# Designing an antibody Fv against a rhodanese-like domain

The target is a rhodanese-like domain-containing protein from Gammaproteobacteria.

Target sequence: MSVNWISPAQFSELNLSLKNDILCLDIRSEQEHQLSHIPGSCLVTPHNIAHVRAESLLVYCQSGIRTERLSQTLENLQNKQIYLLEGGLDAWKAKGMKTQG

Starting Fv, numbered sequentially along each chain: VH: EVQLQESGPSLVKPSQTLSLTCSVTGDSVTRRENSWIRKFPGNKLEYMGYIASLGKTGYHPSLKSRISITRDTSKNQHYLQLSSVTTEDTATYYCANGALVYWGEGTLVTVSA VL: DIVLTQSPATLSVTPGDSVSLSCRASQSVELNLHWYQQKSHESPRLLIKYASWLQSGIPSRFSGSGSGTDFTLSINSVETEDFGMYFCQQDLSFIPTFGGGTKLEIK

In silico complex, binder last:
Amino acid sequence: MSVNWISPAQFSELNLSLKNDILCLDIRSEQEHQLSHIPGSCLVTPHNIAHVRAESLLVYCQSGIRTERLSQTLENLQNKQIYLLEGGLDAWKAKGMKTQG
Amino acid sequence: EVQLQESGPSLVKPSQTLSLTCSVTGDSVTRRENSWIRKFPGNKLEYMGYIASLGKTGYHPSLKSRISITRDTSKNQHYLQLSSVTTEDTATYYCANGALVYWGEGTLVTVSA
Amino acid sequence: DIVLTQSPATLSVTPGDSVSLSCRASQSVELNLHWYQQKSHESPRLLIKYASWLQSGIPSRFSGSGSGTDFTLSINSVETEDFGMYFCQQDLSFIPTFGGGTKLEIK
């Protein structure tokens, strides 16, 4: 398993084909997700991430700390490319990127 | 595999600044979150704060005005500074790495006149 | 602050007994609840992450369950090396909090 930080700017600069292959996962609460989230992202629990079919994931929380804490546990999961959103949804919004909610 | 060792004074006078060092071996201090936790007499644990892998810090609200957590990547160390200590800051201080996965041995710090 | 209340405060058992330790959160922490053991003169040892994920090197007699506000650490057939303190810890908030602990002691 490969786990790497990616900033909102780096994500926005990815080739469109690569972005379309990345599934965005929100590990926040349902209430946080409903208020504002990355368009197309799925709300998941820590236990559900291992069962997601996509091979490349962008995992985010509000500021990045919850995703960092989770990532060490997830390193034992196999065959996935995991990106962690640097600065979380806060940084995403600060860069002016779209949200839904 | 990751090992941590706290170092610093065991006795600090009231109003002084407590300064502790955590030396990390087996991994880079920047790879994961590093944090400080203390255990008071009576076995109560308090999470004091963290420095995340990318350098952002977060502190317990009750400590925010007097705590600082920093690191030195060339020495592979991170540091706690707690200013204006009182006898109520007497505790065993632990450093930890990776969302509280690895813990140091702990160091007792007594604040006494 | 999210308050974690552990019960009982002390649990006296004979080796071979099976036990359950409770952790109750003042508000939902979802699955962000972790368990630690601390023996005398040692630092805390991580047992379980995210309510039920048993950590590498921890004996299979340990297990965890629960979600939201109610969590349980179970030890099936307690061994002499299991006596000590047990703490729950949540990190749904960016500043984690700990429970007050349960002391597991020999009867």

Every structure and binding effect here is computed, and none is measured.

## The VL loops

Q: Step 1 changes D to E at position 91 of VL, where the aspartate packs against target R69. Does this raise predicted binding?

A: It doesn't; it lowers it. E91 keeps the packing and adds a salt bridge to R69, so the contacts don't explain the loss.

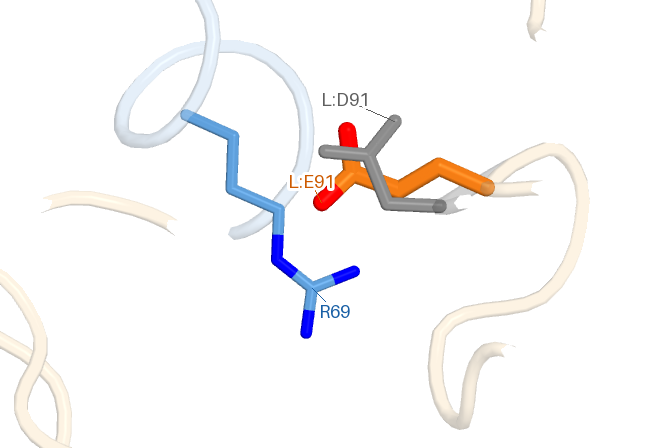
VL D to E at position 91 beside target R69, with the old side chain gray, the new one orange and target residues blue. Throughout, dashed lines are the polar contacts of just the one model drawn; the text goes by what most predictions agree on, which may be fewer bonds.

Q: Step 2 changes S to T at position 52 of VL, which grazes target H47. Is the variant predicted to bind less well than the baseline, the best design so far?

A: No, about as well. T52 hydrogen-bonds to H47, apparently to little benefit. Serine stays.

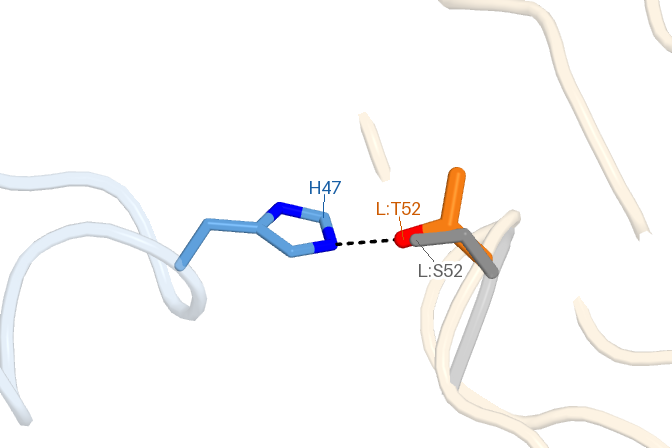
VL S to T at position 52, with target H47.

Q: Step 3 changes L to Y at position 92 of VL, in light contact with target R66. Which is predicted to bind more strongly, variant or baseline?

A: Neither; they look equivalent. Y92 only brushes S29 and R66, probably too lightly to matter. Leucine stays.

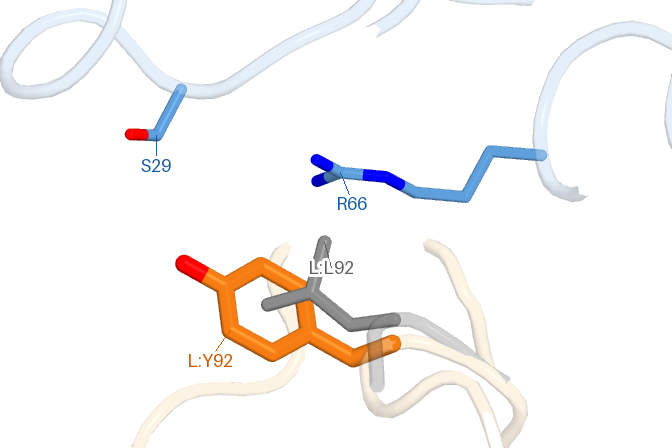
VL L to Y at position 92, with target S29 and R66.

Q: Step 4 changes W to M at position 53 of VL, which rests on target P46, H47 and T73. Does predicted binding rise?

A: It does, and this becomes the baseline. M53 touches the same residues, while VH R32 gains a hydrogen bond to target S71 and VL F94 packs against target S63 and I65. A slimmer, flexible side chain may let the Fv settle more closely.

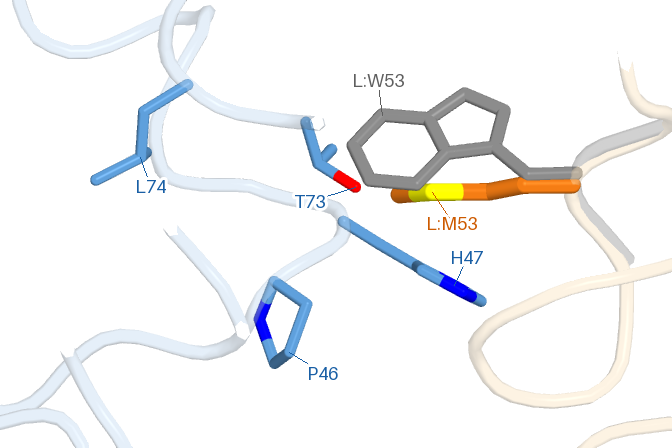
VL W to M at position 53, with target P46, H47, T73 and L74.

## Along the target helix and the H47 loop

Q: Step 5 changes G to I at position 98 of VH, which skims target Q72. Is the variant expected to bind less well than the baseline?

A: Yes, less well. I98 packs against Q72, but VH R32 loses its contacts with target Q72 and S71. The added bulk may crowd out its neighbor.

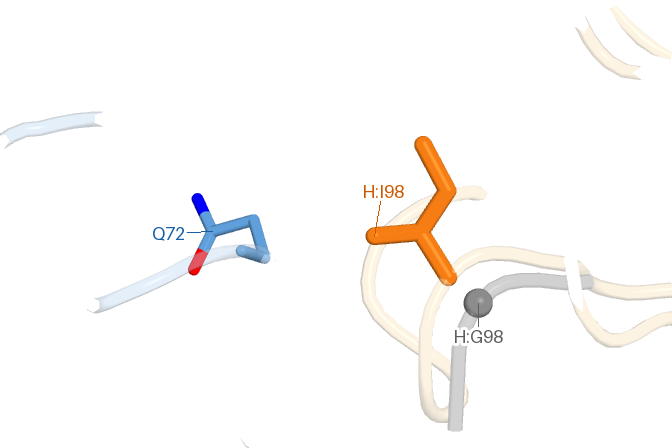
VH G to I at position 98, with target Q72.

Q: Step 6 changes S to V at position 53 of VH, whose hydroxyl hydrogen-bonds to target W5 and E68. Which binds more strongly in the prediction?

A: The baseline. V53 packs against E68 and keeps a backbone hydrogen bond to it, but both hydroxyl bonds are gone. A nonpolar group is probably a poor partner for this carboxylate.

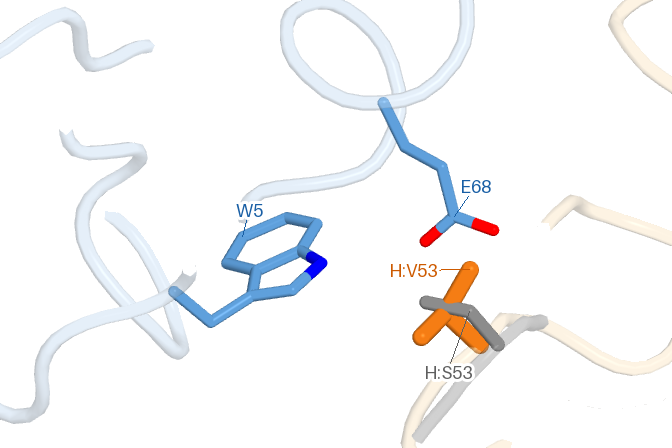
VH S to V at position 53, with target W5 and E68.

Q: Step 7 changes Y to R at position 50 of VL. The tyrosine lies against target P46 and L70, with backbone-mediated hydrogen bonds to H47 and L70. Does the mutation raise predicted binding?

A: It doesn't; it lowers it sharply. The variant cannot be placed reliably, so its contacts are unknown. Plausibly, a positive charge suits this nonpolar patch near target R66 and R69 much less than a ring does.

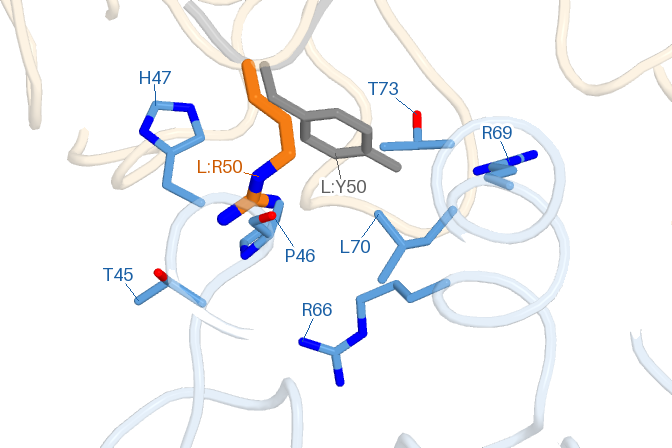
VL Y to R at position 50, laid onto the baseline's pose, with target P46, H47, R66, R69 and L70.

Q: Step 8 changes E to Y at position 33 of VH, which packs against target E68 and R69 and forms a salt bridge with R69. Is the variant predicted to bind less well?

A: Yes, far less well. The pose shifts, and Y33 lies against W5, G64, I65 and E68 instead. These contacts evidently cannot make up for the lost salt bridge.

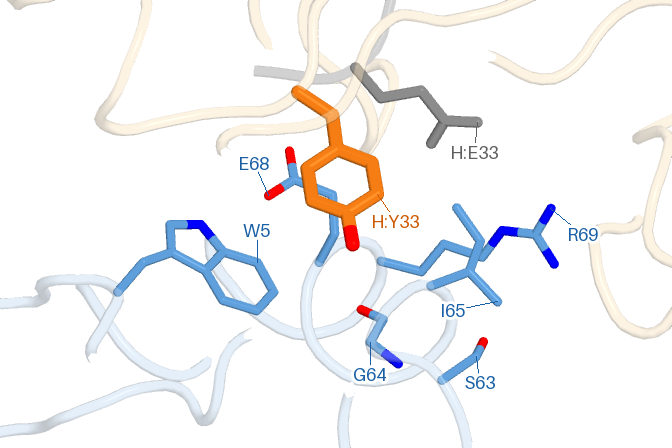
VH E to Y at position 33, with target W5, G64, I65, E68 and R69.

## CDR-H2 and the interface rim

Q: Step 9 changes A to L at position 52 of VH, which only just reaches target I65 and E68. Which is predicted to bind more strongly?

A: The variant appears stronger and becomes the baseline. L52 packs against both residues, likely filling space that alanine leaves empty beside the nonpolar I65.

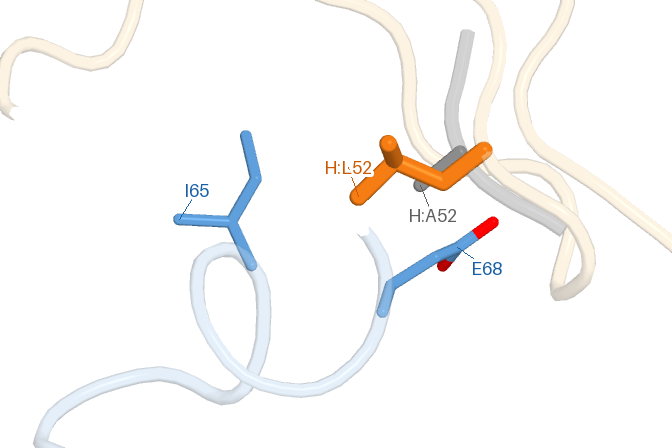
VH A to L at position 52, with target I65 and E68.

Q: Step 10 changes L to F at position 31 of VL, which sits against target T45 and H47. Does this improve predicted binding?

A: It doesn't; binding is flat. F31 has the same partners, so the ring seems to add nothing. Leucine stays.

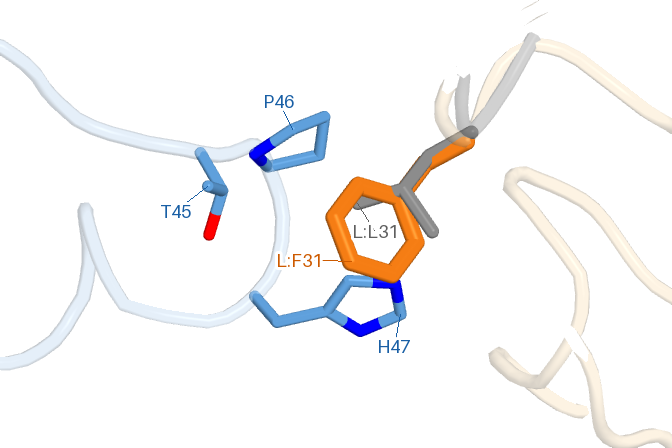
VL L to F at position 31, with target T45, P46 and H47.

Q: Step 11 changes L to F at position 54 of VH, which packs against target W5 and E86. Is the variant expected to bind less well?

A: No, about as well, and leucine stays. F54 keeps both contacts, though VH S53 loses its hydrogen bond to W5. That bond may therefore matter less than the serine's bond to E68.

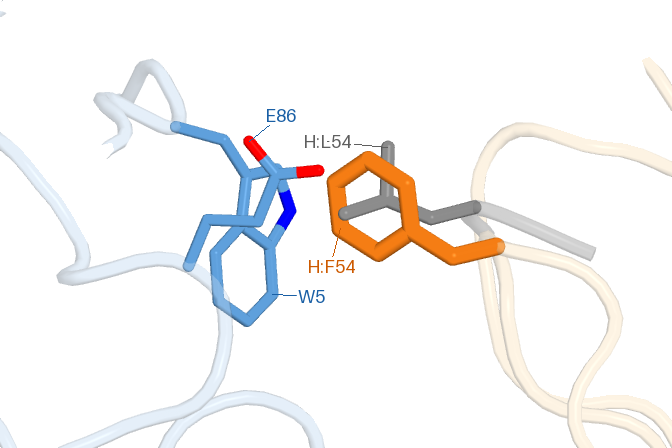
VH L to F at position 54, with target W5 and E86.

Q: Step 12 changes S to L at position 52 of VL, where the serine now hydrogen-bonds to target H47. Which does the prediction favor?

A: Neither, so serine stays. L52 trades the bond for packing against H47. With threonine also neutral, this position looks tolerant.

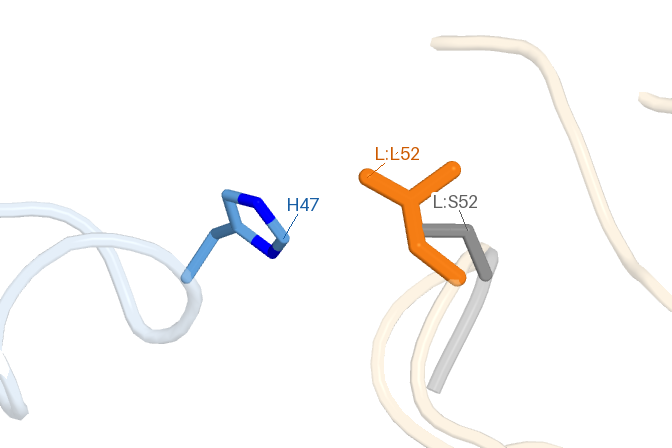
VL S to L at position 52, with target H47.

Q: Step 13 changes L to H at position 52 of VH, which packs against target I65 and E68. Does predicted binding go up?

A: It doesn't; it falls. H52 touches W5 and E68 but leaves I65. The polar ring is probably a poorer match for that aliphatic surface.

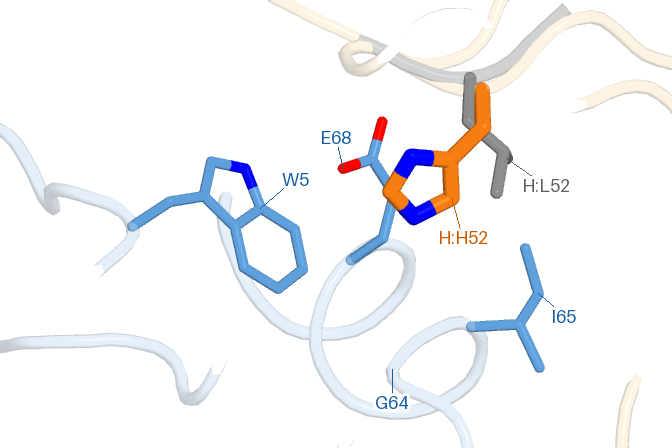
VH L to H at position 52, with target W5, G64, I65 and E68.

Q: Step 14 changes L to G at position 52 of VH, again replacing the leucine against target I65 and E68. Is the variant predicted to bind less well?

A: Yes, less well. G52 merely grazes E68. Of the residues tried here, only leucine packs well against I65, which likely explains its advantage.

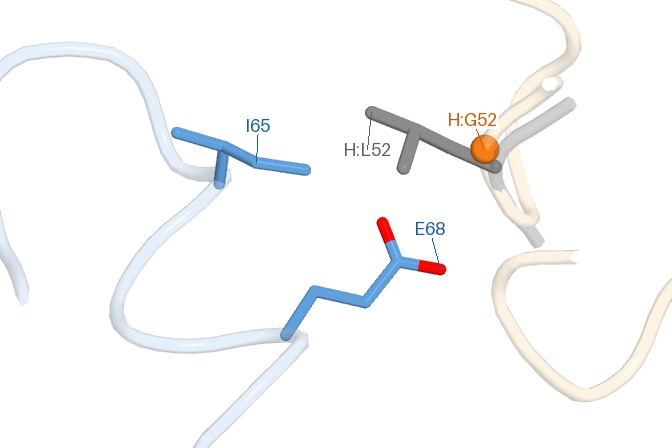
VH L to G at position 52, with target I65 and E68.

## Around target R69 and Q72

Q: Step 15 changes P to R at position 96 of VL, which rests against target R69. Which is expected to bind more strongly?

A: The baseline. R96 still packs against R69, but the two positive charges are close and probably repel. VH Y50 also loses contact with target I65.

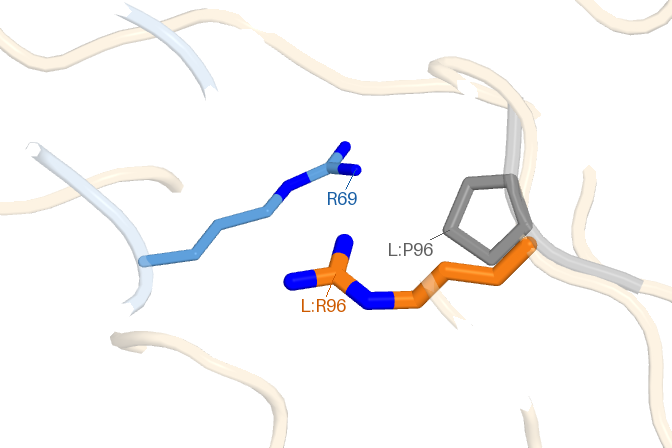
VL P to R at position 96, with target R69.

Q: Step 16 changes E to W at position 33 of VH, the salt-bridge partner of target R69. Does this strengthen predicted binding?

A: It doesn't; it weakens it greatly. W33 packs against E68 and R69 without the charge pairing, and VH Y50 and L52 both lose target I65. As with tyrosine, lost charge and added bulk may both contribute.

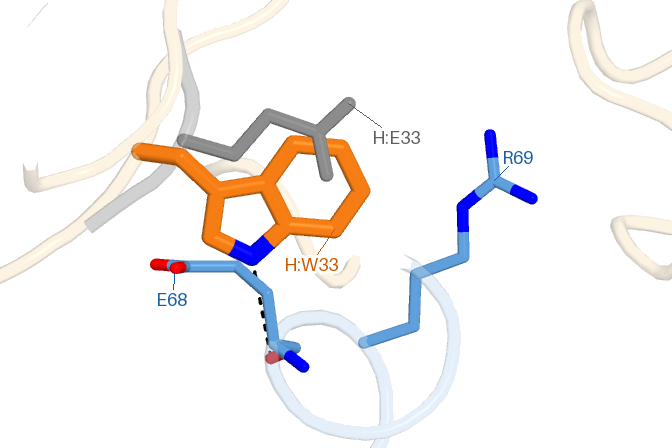
VH E to W at position 33, with target E68 and R69.

Q: Step 17 changes G to K at position 98 of VH, in slight contact with target Q72. Is the variant predicted to bind less well?

A: Yes, less well. K98 gains a hydrogen bond to Q72 and a salt bridge to target E75, but VH R31 loses E75 and VH R32 loses Q72. Like isoleucine, lysine seems to displace existing contacts.

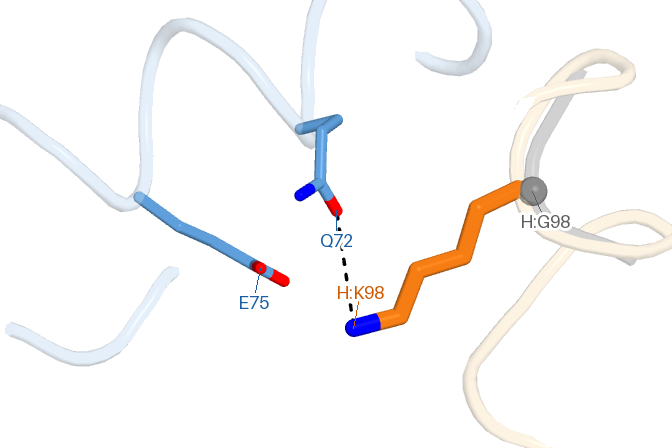
VH G to K at position 98, with target Q72 and E75.

Q: Step 18 changes F to D at position 94 of VL, which packs against target I65 and hydrogen-bonds through its backbone to R69. Which binds more strongly in the prediction?

A: The variant appears stronger and is kept. D94 makes the same contacts, so they don't explain the gain. A negative charge near R69 may help, although no salt bridge appears.

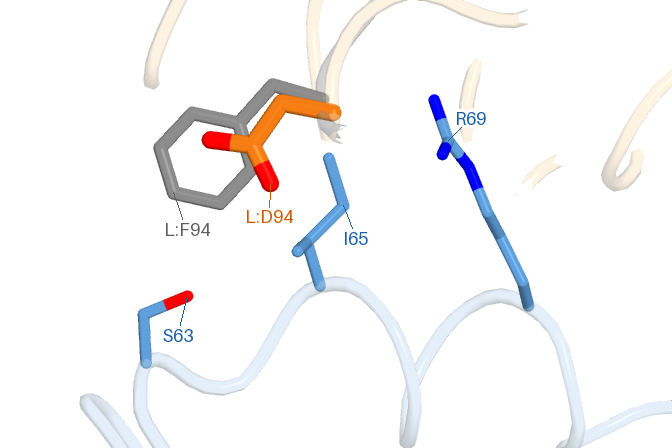
VL F to D at position 94, with target S63, I65 and R69.

## The whole interface

The best design carries W to M at position 53 of VL, A to L at position 52 of VH, and F to D at position 94 of VL. It is predicted to bind far better than the starting Fv, with a confidently modelled interface.

Final Fv: VH: EVQLQESGPSLVKPSQTLSLTCSVTGDSVTRRENSWIRKFPGNKLEYMGYILSLGKTGYHPSLKSRISITRDTSKNQHYLQLSSVTTEDTATYYCANGALVYWGEGTLVTVSA VL: DIVLTQSPATLSVTPGDSVSLSCRASQSVELNLHWYQQKSHESPRLLIKYASMLQSGIPSRFSGSGSGTDFTLSINSVETEDFGMYFCQQDLSDIPTFGGGTKLEIK

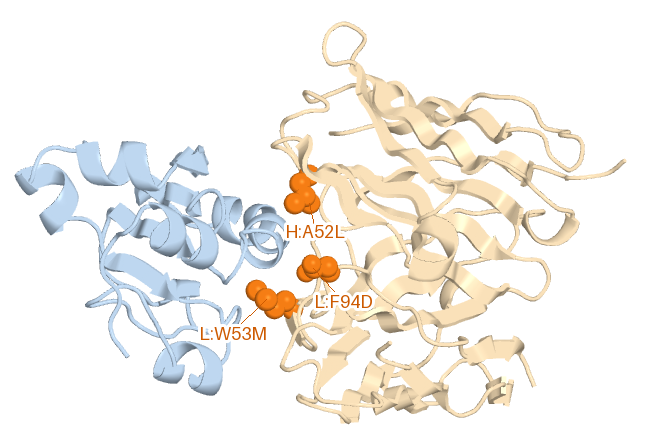
The final complex, with the target pale blue, the Fv pale orange and the mutated side chains as orange spheres.

## What the target wants

The predictions favor a binder centered on the target helix from I65 to E75. Target R69 wants the acidic VH E33, with VL D91, D94 and P96 close by. Target I65 suits an aliphatic side chain at VH 52, and E68 a hydroxyl at VH 53. Glycine at VH 98 seems to leave room for VH R31 and R32 to pair with target E75.

Near target H47, the predictions favor tyrosine at VL 50 and methionine over tryptophan at VL 53. VL 31, 52 and 92 and VH 54 tolerate the swaps tried, without gain.

They argue against arginine at VL 50 or 96, large aromatics at VH 33 and bulk at VH 98. A new salt bridge is no guarantee either: VL E91 and VH K98 each make one, and each lowers predicted binding.